Replacements in an antibody Fv against a fructose transporter IIA subunit

The target is subunit IIA of a PTS fructose transporter from Rhodobacterales. Its site consists mostly of loops, together with the N-terminus, the end of a helix and a little of a strand.

Target sequence: MIGIVIVGHGRLAEEYLAAIEHVMGPQKGIRAVSIAAECDRSKKQSEICDVANFVDTGTGVIVVTDMFGGSPSNLSMKACDCDNRRILYGANLPMLLKLAKSRTMSVDQALNVSMEAGKKYINCCNGSAGI

Starting Fv: VH: QVQLQQSGPRLVRPSQTLSLTCAISGDSITNPDHFWSWIRQSPSRGLEWLGRTYASNPESNKYAVSVESRITVNPDTSRNQFTLQLNSVTPEDTALYYCARATVSPDVLLLFDYWGQGTLVTVSS VL: QSALTQPASVSGSPGQSITISCTGTSSDMRSDEYLHWYQQHPDKAPKVLLYEVSKRPSGVSSRFSGSKSGNTASLTISGLQAEDQADYHCQSFIGRGRLVFGGGTKLTVL

This is the structural model for those sequences.
């Protein structure tokens, strides 16, 4: 089953994991890593690698970050510098929920369906659209 | 009820290939929640995980570092079974060989919940 | 690459409590979710005894309990009985899809 590491600024990763578990119940093999502004970059990079190895049951790991080009993405690159690991950035809750439901797929398939779900649920309305 | 039934030769000569088969009943080899594994047991090493196949994604096969240059685990989906092949065997490969199912789900990770009966394989001339 | 370290043997008398240890590196013992125990009677395959350090599957007696402190997991058998005479194996995960077992512990009931 695909391992998932959520890496985000401040408490974002922890709150995303809590939201996933609120909807789906406890989820083994999904971990959160927090990035503080003043963190030791070398130690944090090693921590992300260790967490990625820890959730890796042998069918791949997806590291999910809050935005492209931020510290979470940059510090996660080394954790994904090996076989069957990818970074998914620009996370939202629909993307994360779809990813958590897609862990028996291949990594590339899980990425595709998760990105599609994340994009599908980005829209706008005027407040009377049946919410 | 899940059952794993092993078959294969019990005597293999040094330098030859050890081949064992594990037939599955009560479950499908393609079940995405399960890894299909080989584990051996000897007095000097105890239980030793050798590797596993995942028939839903065969490219994800994993092997122990100690044997990875000599081992292949292959699924046979048409017969609902999987095989162990261990090349270039030596007397140190003499062991009791088990096939086992590992459950890999959001609720439990890498738990060997069903085992075959075991096959004692002797490597000797 | 060390296997998990277990004592080779442990003995006890009926009614006593015994403890079997399983020690690994900090990496091997980092999480509870991969740490499992198996019981193996003579000439039988191993079977699940405890999973995730301390959880009992249905049908396993409450006389079997588990704990983990630092890099050492412990299996405790209270009220020792003759049928507890078996081999006991711990398992952990060493990352990147690879597993290890302990060397095994032979329990003798005197």
């Amino acid at each position: 089953m695909i391992g998932i590491v959520i890496v985000g600024h401040g408490r974002l990763a922890e709150e995303y994991l809590a939201a996933i578990e609120h909807v789906m119940g406890p989820q083994k093999g999904i971990r959160a890593v927090s990035i503080a502004a003043e963190c030791d970059r070398s130690k944090k990079q090693s921590e992300i690698c260790d967490v990625a190895n820890f959730v890796d049951t042998g069918t791949g790991v997806i590291v999910v970050t809050d935005m492209f080009g931020g510290s979470p993405s940059n510090l996660s690159m080394k954790a994904c510098d090996c076989d069957n690991r990818r970074i998914l950035y620009g996370a939202n809750l629909p993307m994360l929920l779809k990813l958590a439901k897609s862990r028996t797929m291949s990594v590339d398939q899980a990425l595709n369906v998760s990105m599609e779900a994340g994009k599908k649920y980005i829209n706008c309305c005027n407040g009377s659209a049946g919410i | 009820q899940v059952q794993l039934q092993q078959s294969g030769p019990r005597l293999v000569r040094p330098s030859q290939t050890l081949s064992l088969t594990c037939a599955i009943s009560g479950d499908s080899i393609t079940n995405p929640d399960h890894f299909w594994s080989w584990i051996r047991q000897s007095p000097s090493r105890g239980l030793e995980w050798l590797g596993r196949t995942y028939a839903s994604n065969p490219e994800s096969n994993k092997y122990a570092v100690s044997v990875e240059s000599r081992i292949t685990v292959n699924p046979d989906t048409s017969r609902n079974q999987f095989t162990l092949q261990l090349n270039s065997v030596t007397p140190e490969d003499t062991a009791l060989y088990y096939c086992a199912r590992a459950t890999v789900s959001p609720d439990v990770l890498l738990l060997f919940d069903y085992w075959g009966q075991g096959t004692l394989v002797t490597v000797s001339s | 690459q060390s296997a998990l370290t277990q004592p080779a043997s442990v003995s006890g008398s009926p009614g006593q409590s015994i403890t079997i240890s399983c020690t690994g590196t900090s990496s091997d013992m980092r999480s509870d979710e991969y740490l499992h125990w198996y019981q193996q009677h003579p000439d039988k395959a191993p079977k699940v005894l405890l999973y995730e350090v301390s959880k009992r599957p249905s049908g396993v007696s409450s006389r079997f309990s588990g704990s983990k402190s630092g890099n050492t997991a412990s299996l405790t058998i209270s009220g020792l009985q003759a049928e507890d005479q078996a081999d006991y194996h711990c398992q952990s995960f060493i990352g990147r899809g690879r597993l290890v077992f302990g060397g095994g512990t032979k329990l003798t009931v005197l």

Numbering is sequential along each chain. Antibody residues are marked VH or VL, and unmarked residues belong to the target. At the start, VH covers Met1, Thr104 and the loop from Thr57 to Thr59, VL meets Arg31, Asn53, Phe54 and Asp56, and both reach Lys28. All structures and outcomes here are computed predictions, and none has been measured. The parent is the best design at each step.

1. VH leucine 109 to tyrosine is predicted to be strongly deleterious. In the parent, this CDR-H3 leucine rests against Lys28. The mutant cannot be placed reliably on the target, so crowding by the larger ring is only a possible explanation.

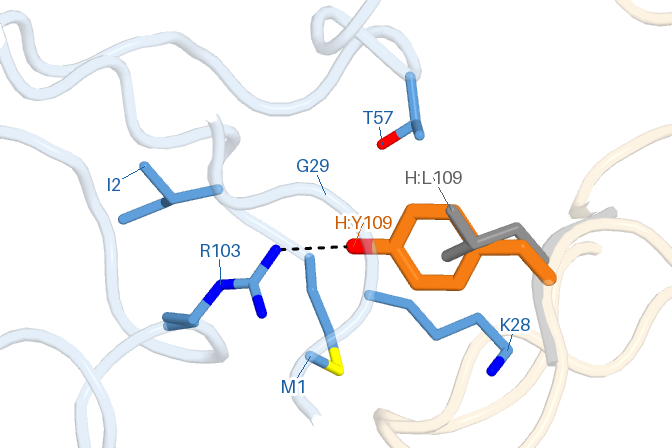
VH leucine 109 (gray) to tyrosine (orange), with target residues including Met1, Lys28 and Thr57 in blue. Here and below, any dashes link polar atoms that lie close in one sampled model; the description keeps to bonds found in a majority of the models.

2. With VL glutamate 52 to valine, predicted affinity falls sharply. The CDR-L2 glutamate forms a salt bridge with Lys28, and the mutant has no dependable binding geometry. Valine probably leaves that lysine without a countercharge, close to the positive VL Lys55.

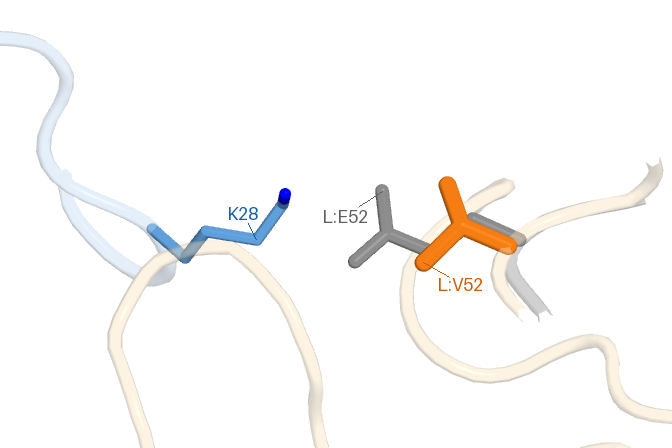
VL glutamate 52 to valine, overlaid on the parent's pose beside target Lys28.

3. VH glutamate 59 to lysine with VH valine 104 to asparagine is predicted to be beneficial. In CDR-H3, valine lies against Met1 and Thr57, while asparagine keeps the Met1 contact and hydrogen-bonds to its backbone. Neither residue at VH 59 makes a lasting contact here. The new bond is a plausible cause, but the replacements are not separated and other hydrogen bonds also shift. Both are carried forward.

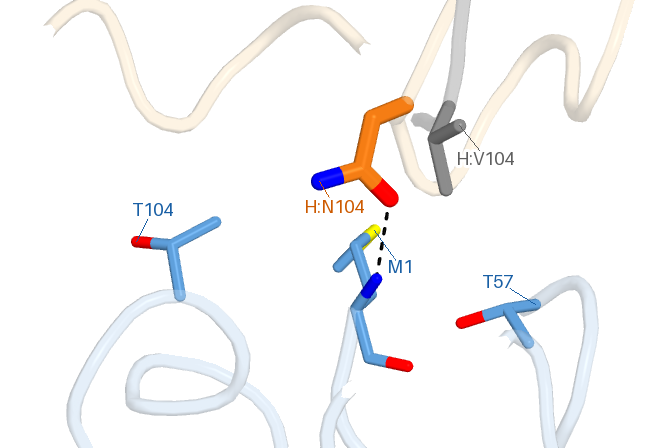
VH valine 104 to asparagine, with target Met1, Thr57 and Thr104.

4. Combining VH leucine 109 to phenylalanine with VL arginine 96 to alanine greatly reduces predicted binding. The parent's leucine contacts Met1 and Lys28, while its CDR-L3 arginine lies against Asn53 and makes backbone hydrogen bonds with Asn53 and Asp56. The mutant's placement is uncertain, and either the added ring or the trimmed side chain could be responsible.

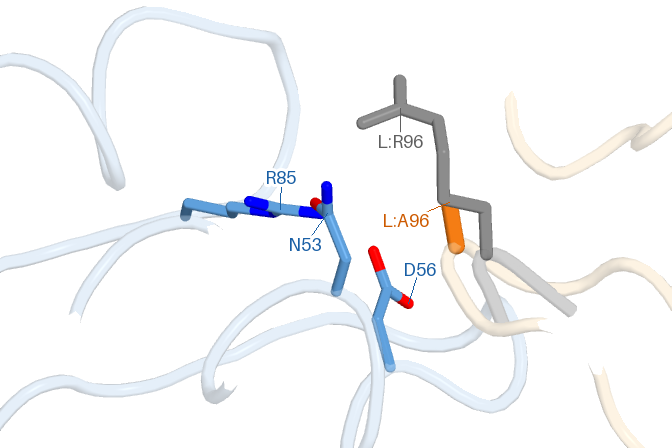
VL arginine 96 to alanine, near target Asn53, Asp56 and Arg85.

5. VH serine 60 to glycine with VL glutamate 33 to aspartate is predicted to be advantageous. VH 60 only grazes the Gly58 loop in either form. The shorter CDR-L1 acid stays against Lys28 but gives up a salt bridge with Arg31 and a hydrogen bond to the Gly29 backbone. These contacts do not explain the gain. This mutant becomes the parent.

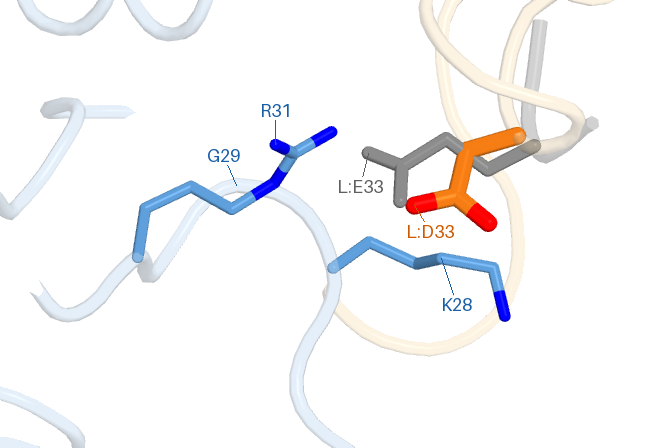
VL glutamate 33 to aspartate, with target Lys28, Gly29 and Arg31.

6. For VL glutamate 52 to tyrosine plus VL arginine 96 to serine, predicted affinity falls steeply. No trustworthy complex emerges. Tyrosine cannot supply the salt bridge to Lys28, and serine offers Asn53 less surface than arginine does. Given mutant 2, losing the acid may be enough.

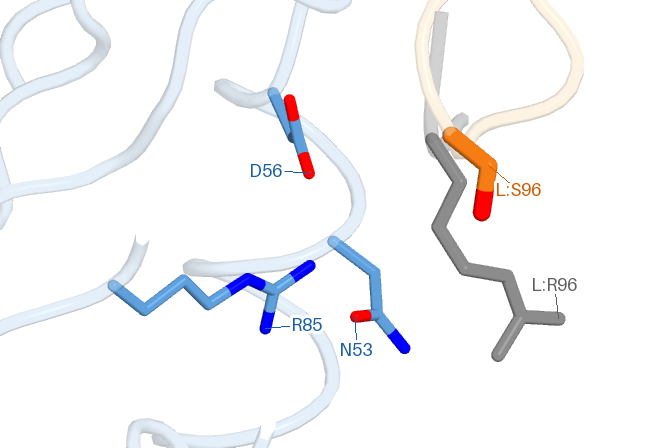
VL arginine 96 to serine, superimposed on the parent's pose near target Asn53, Asp56 and Arg85.

7. VH phenylalanine 35 to tyrosine with VL serine 27 to glycine is predicted to be deleterious. The CDR-H1 ring trades its packing against Thr59 for hydrogen bonds to Thr57 and the Met1 backbone. The glycine brushes Phe54, where serine had no regular contact. The new bonds may not repay the lost packing and the cost of burying a hydroxyl, though the glycine could also contribute.

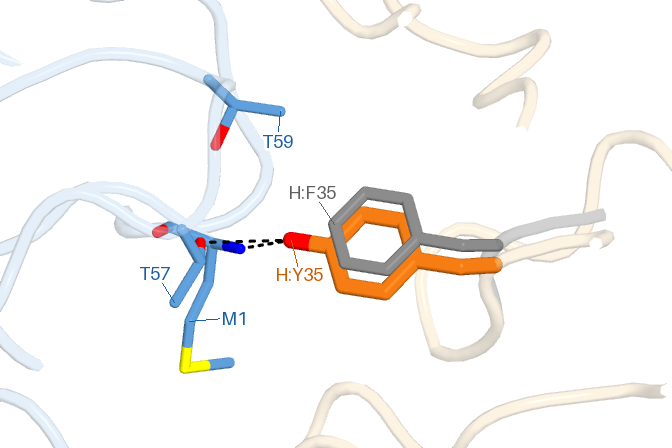
VH phenylalanine 35 to tyrosine, with target Met1, Thr57 and Thr59.

8. With VL glycine 97 to alanine, predicted binding is improved. This CDR-L3 position keeps its backbone hydrogen bond with Asp56 and now also packs against Thr57. The methyl group appears to fill a small space without disturbing the backbone pairing. The alanine is kept.

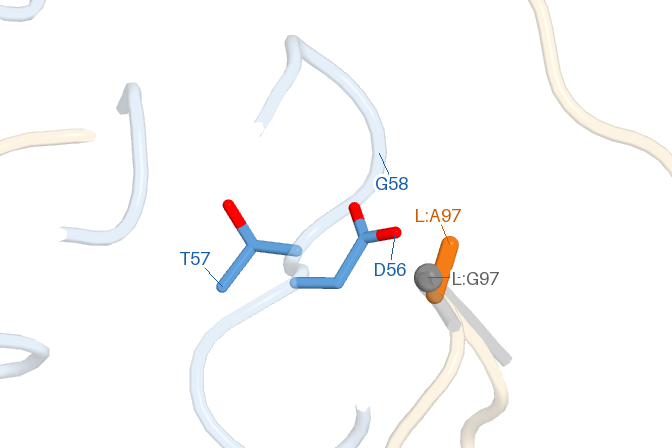
VL glycine 97 to alanine, beside target Asp56, Thr57 and Gly58.

9. VH proline 106 to aspartate with VL arginine 96 to histidine is predicted to be severely damaging. Aspartate retains the Met1 contact, adding a salt bridge with Arg103 and a backbone hydrogen bond to Lys28. Histidine stays on Asn53 and gains hydrogen bonds. However, VH Leu109 loses Met1, VH Leu110 loses Thr57 and VL Phe93 loses Phe54. The polar gains seem a poor exchange for this packing, and perhaps for proline's rigidity.

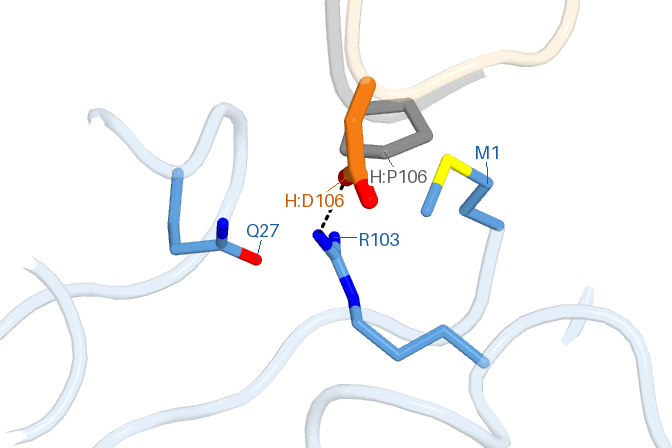
VH proline 106 to aspartate, with target Met1, Gln27 and Arg103.

10. When VH leucine 109 to methionine accompanies VL arginine 30 to tyrosine, predicted affinity falls. Methionine preserves the contacts with Met1 and Lys28. In CDR-L1, arginine pairs with Asp50 and lies against Phe54, whereas tyrosine only skims Phe54. That loss is the more visible cause, though it is not tested alone.

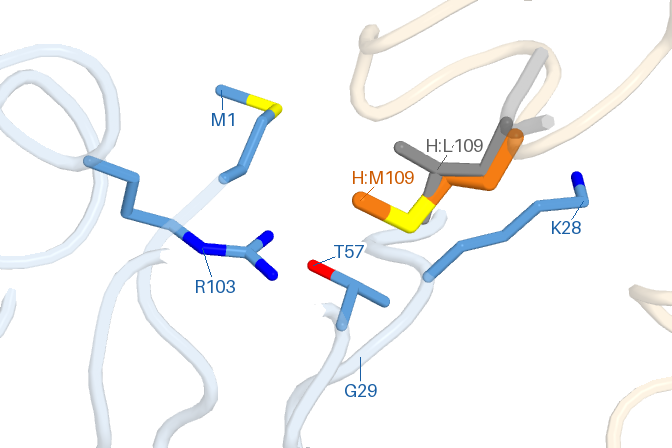
VH leucine 109 to methionine, among target Met1, Lys28, Gly29 and Thr57.

11. VH proline 32 to serine with VH leucine 109 to tryptophan is predicted to be highly deleterious. Serine keeps little of the CDR-H1 proline's contact with Thr104. Tryptophan reaches Gly29 and Thr57 as well as Met1 and Lys28, but touching more need not mean fitting better. The result resembles those of the other aromatics at VH 109.

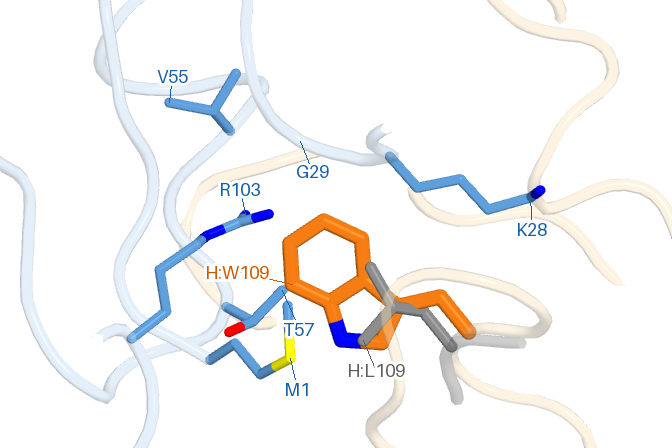
VH leucine 109 to tryptophan, with target Met1, Lys28, Gly29 and Thr57.

12. With VH leucine 109 to serine and VL phenylalanine 93 to asparagine, predicted binding is greatly reduced. Serine loses Met1 and Lys28 and hardly reaches Thr57. Asparagine makes only glancing contact with Phe54 and Asp56, where the CDR-L3 ring covered Phe54 and Thr57, and VL Tyr34 shifts from Phe54 to Thr57. Lost hydrophobic packing at either position could account for the result.

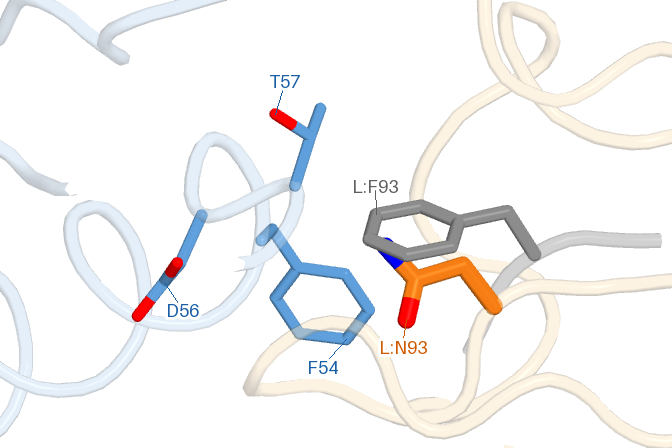
VL phenylalanine 93 to asparagine, near target Phe54, Asp56 and Thr57.

13. VH proline 32 to serine with VL alanine 97 to glycine is predicted to be damaging. Serine maintains the Thr104 contact this time. Glycine keeps the backbone bond with Asp56, but both it and VH Leu110 lose their packing against Thr57. This agrees with mutant 8, although a cost from the serine cannot be excluded.

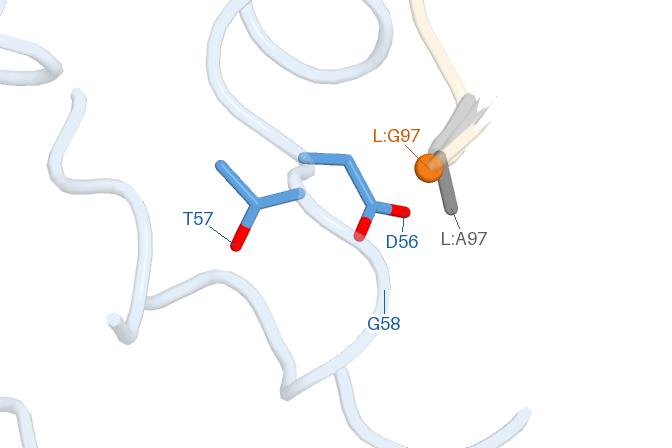
VL alanine 97 to glycine, with target Asp56, Thr57 and Gly58.

14. For VH asparagine 57 to glutamate with VH serine 105 to phenylalanine, predicted affinity falls a long way. The original residues only graze Ser106 and Met1, respectively, and the mutant's position on the target is unresolved. A bulky ring may not fit near Met1, but the added CDR-H2 charge could matter too.

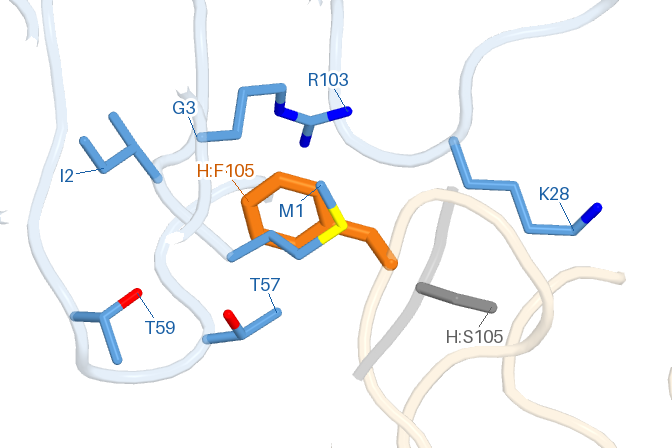
VH serine 105 to phenylalanine, overlaid on the parent's pose near target Met1, Lys28 and Arg103.

15. VH glycine 60 to serine is predicted to be neutral, and the parent is retained. Both residues sit at the fringe of the Gly58 loop. VH Arg52 gains a hydrogen bond to the Gly58 backbone, while VH Leu110 loses Thr57. This reversal suggests that VL Asp33 supplies most of the benefit in mutant 5.

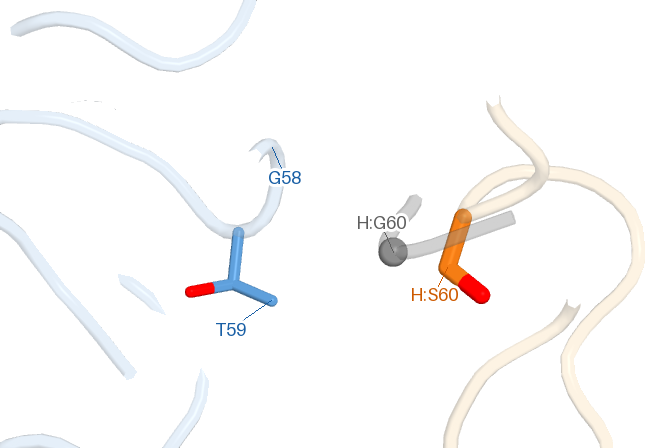
VH glycine 60 to serine, beside target Gly58 and Thr59.

16. With VH tyrosine 54 to leucine, predicted binding is reduced. The CDR-H2 tyrosine rests on Thr59, which leucine scarcely reaches. A broad, flat ring probably covers this loop better than a shorter, branched side chain.

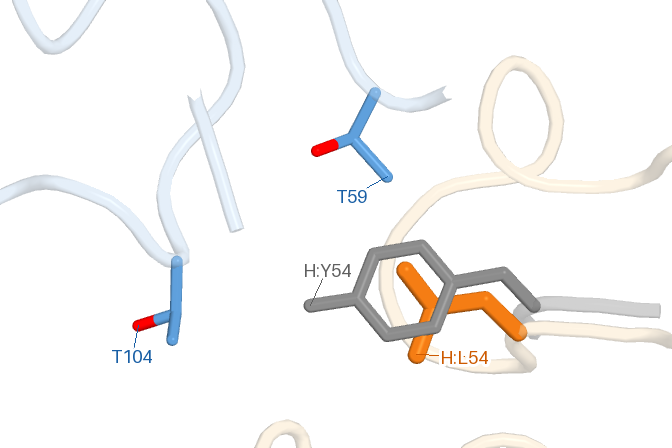
VH tyrosine 54 to leucine, with target Thr59 and Thr104.

17. VH asparagine 104 to tyrosine is predicted to be strongly damaging. Asparagine fits against Met1 and hydrogen-bonds to its backbone, whereas the mutant yields no convincing complex. Since valine and asparagine are both accommodated, tyrosine is probably too large.

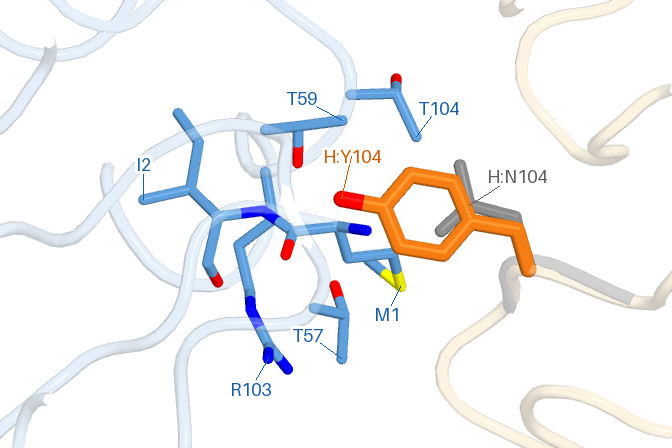
VH asparagine 104 to tyrosine, superimposed on the parent's pose among target Met1, Thr57, Arg103 and Thr104.

The best design is mutant 8, which carries VH Lys59, Gly60 and Asn104 with VL Asp33 and Ala97. In its model, VH Lys59 also contacts Asn84. Predicted binding is greatly improved over the start, with moderate confidence in the interface.

Final Fv: VH: QVQLQQSGPRLVRPSQTLSLTCAISGDSITNPDHFWSWIRQSPSRGLEWLGRTYASNPKGNKYAVSVESRITVNPDTSRNQFTLQLNSVTPEDTALYYCARATNSPDVLLLFDYWGQGTLVTVSS VL: QSALTQPASVSGSPGQSITISCTGTSSDMRSDDYLHWYQQHPDKAPKVLLYEVSKRPSGVSSRFSGSKSGNTASLTISGLQAEDQADYHCQSFIGRARLVFGGGTKLTVL

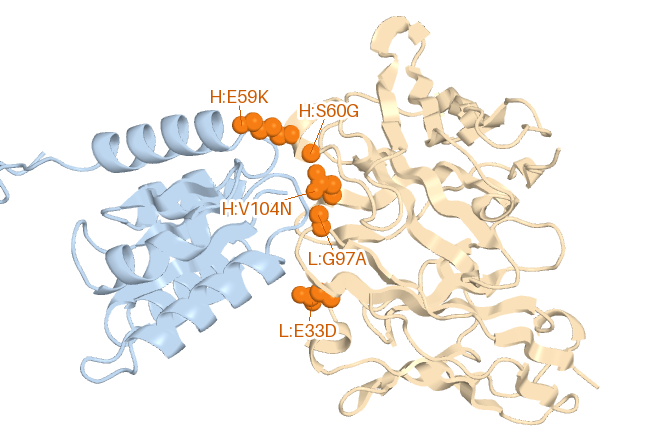
The final complex, with the target pale blue, the Fv pale orange and side chains that differ from the start as orange spheres.

Against this target, the predictions favor a closely fitted CDR-H3 around Met1 and Lys28, with a compact residue such as asparagine at VH 104, proline at VH 106 and leucine at VH 109. At Lys28 they favor a glutamate partner at VL 52 and the shorter aspartate at VL 33. Phe54 is covered by VL Tyr34, VL Phe93 and VL Arg30, which also pairs with Asp50. Along the stretch from Asn53 to Thr59, the preferred arrangement is backbone pairing through VL Arg96 and VL Ala97, the alanine's methyl against Thr57, and the rings of VH Phe35 and VH Tyr54 on Thr59. Several of these preferences rest only on paired replacements.

The predictions disfavor aromatics at VH 104 and VH 109, and possibly at VH 105. They also disfavor removing the acid at VL 52, and mutants that gain hydrogen bonds or salt bridges at the expense of ring packing on Phe54 or Thr59.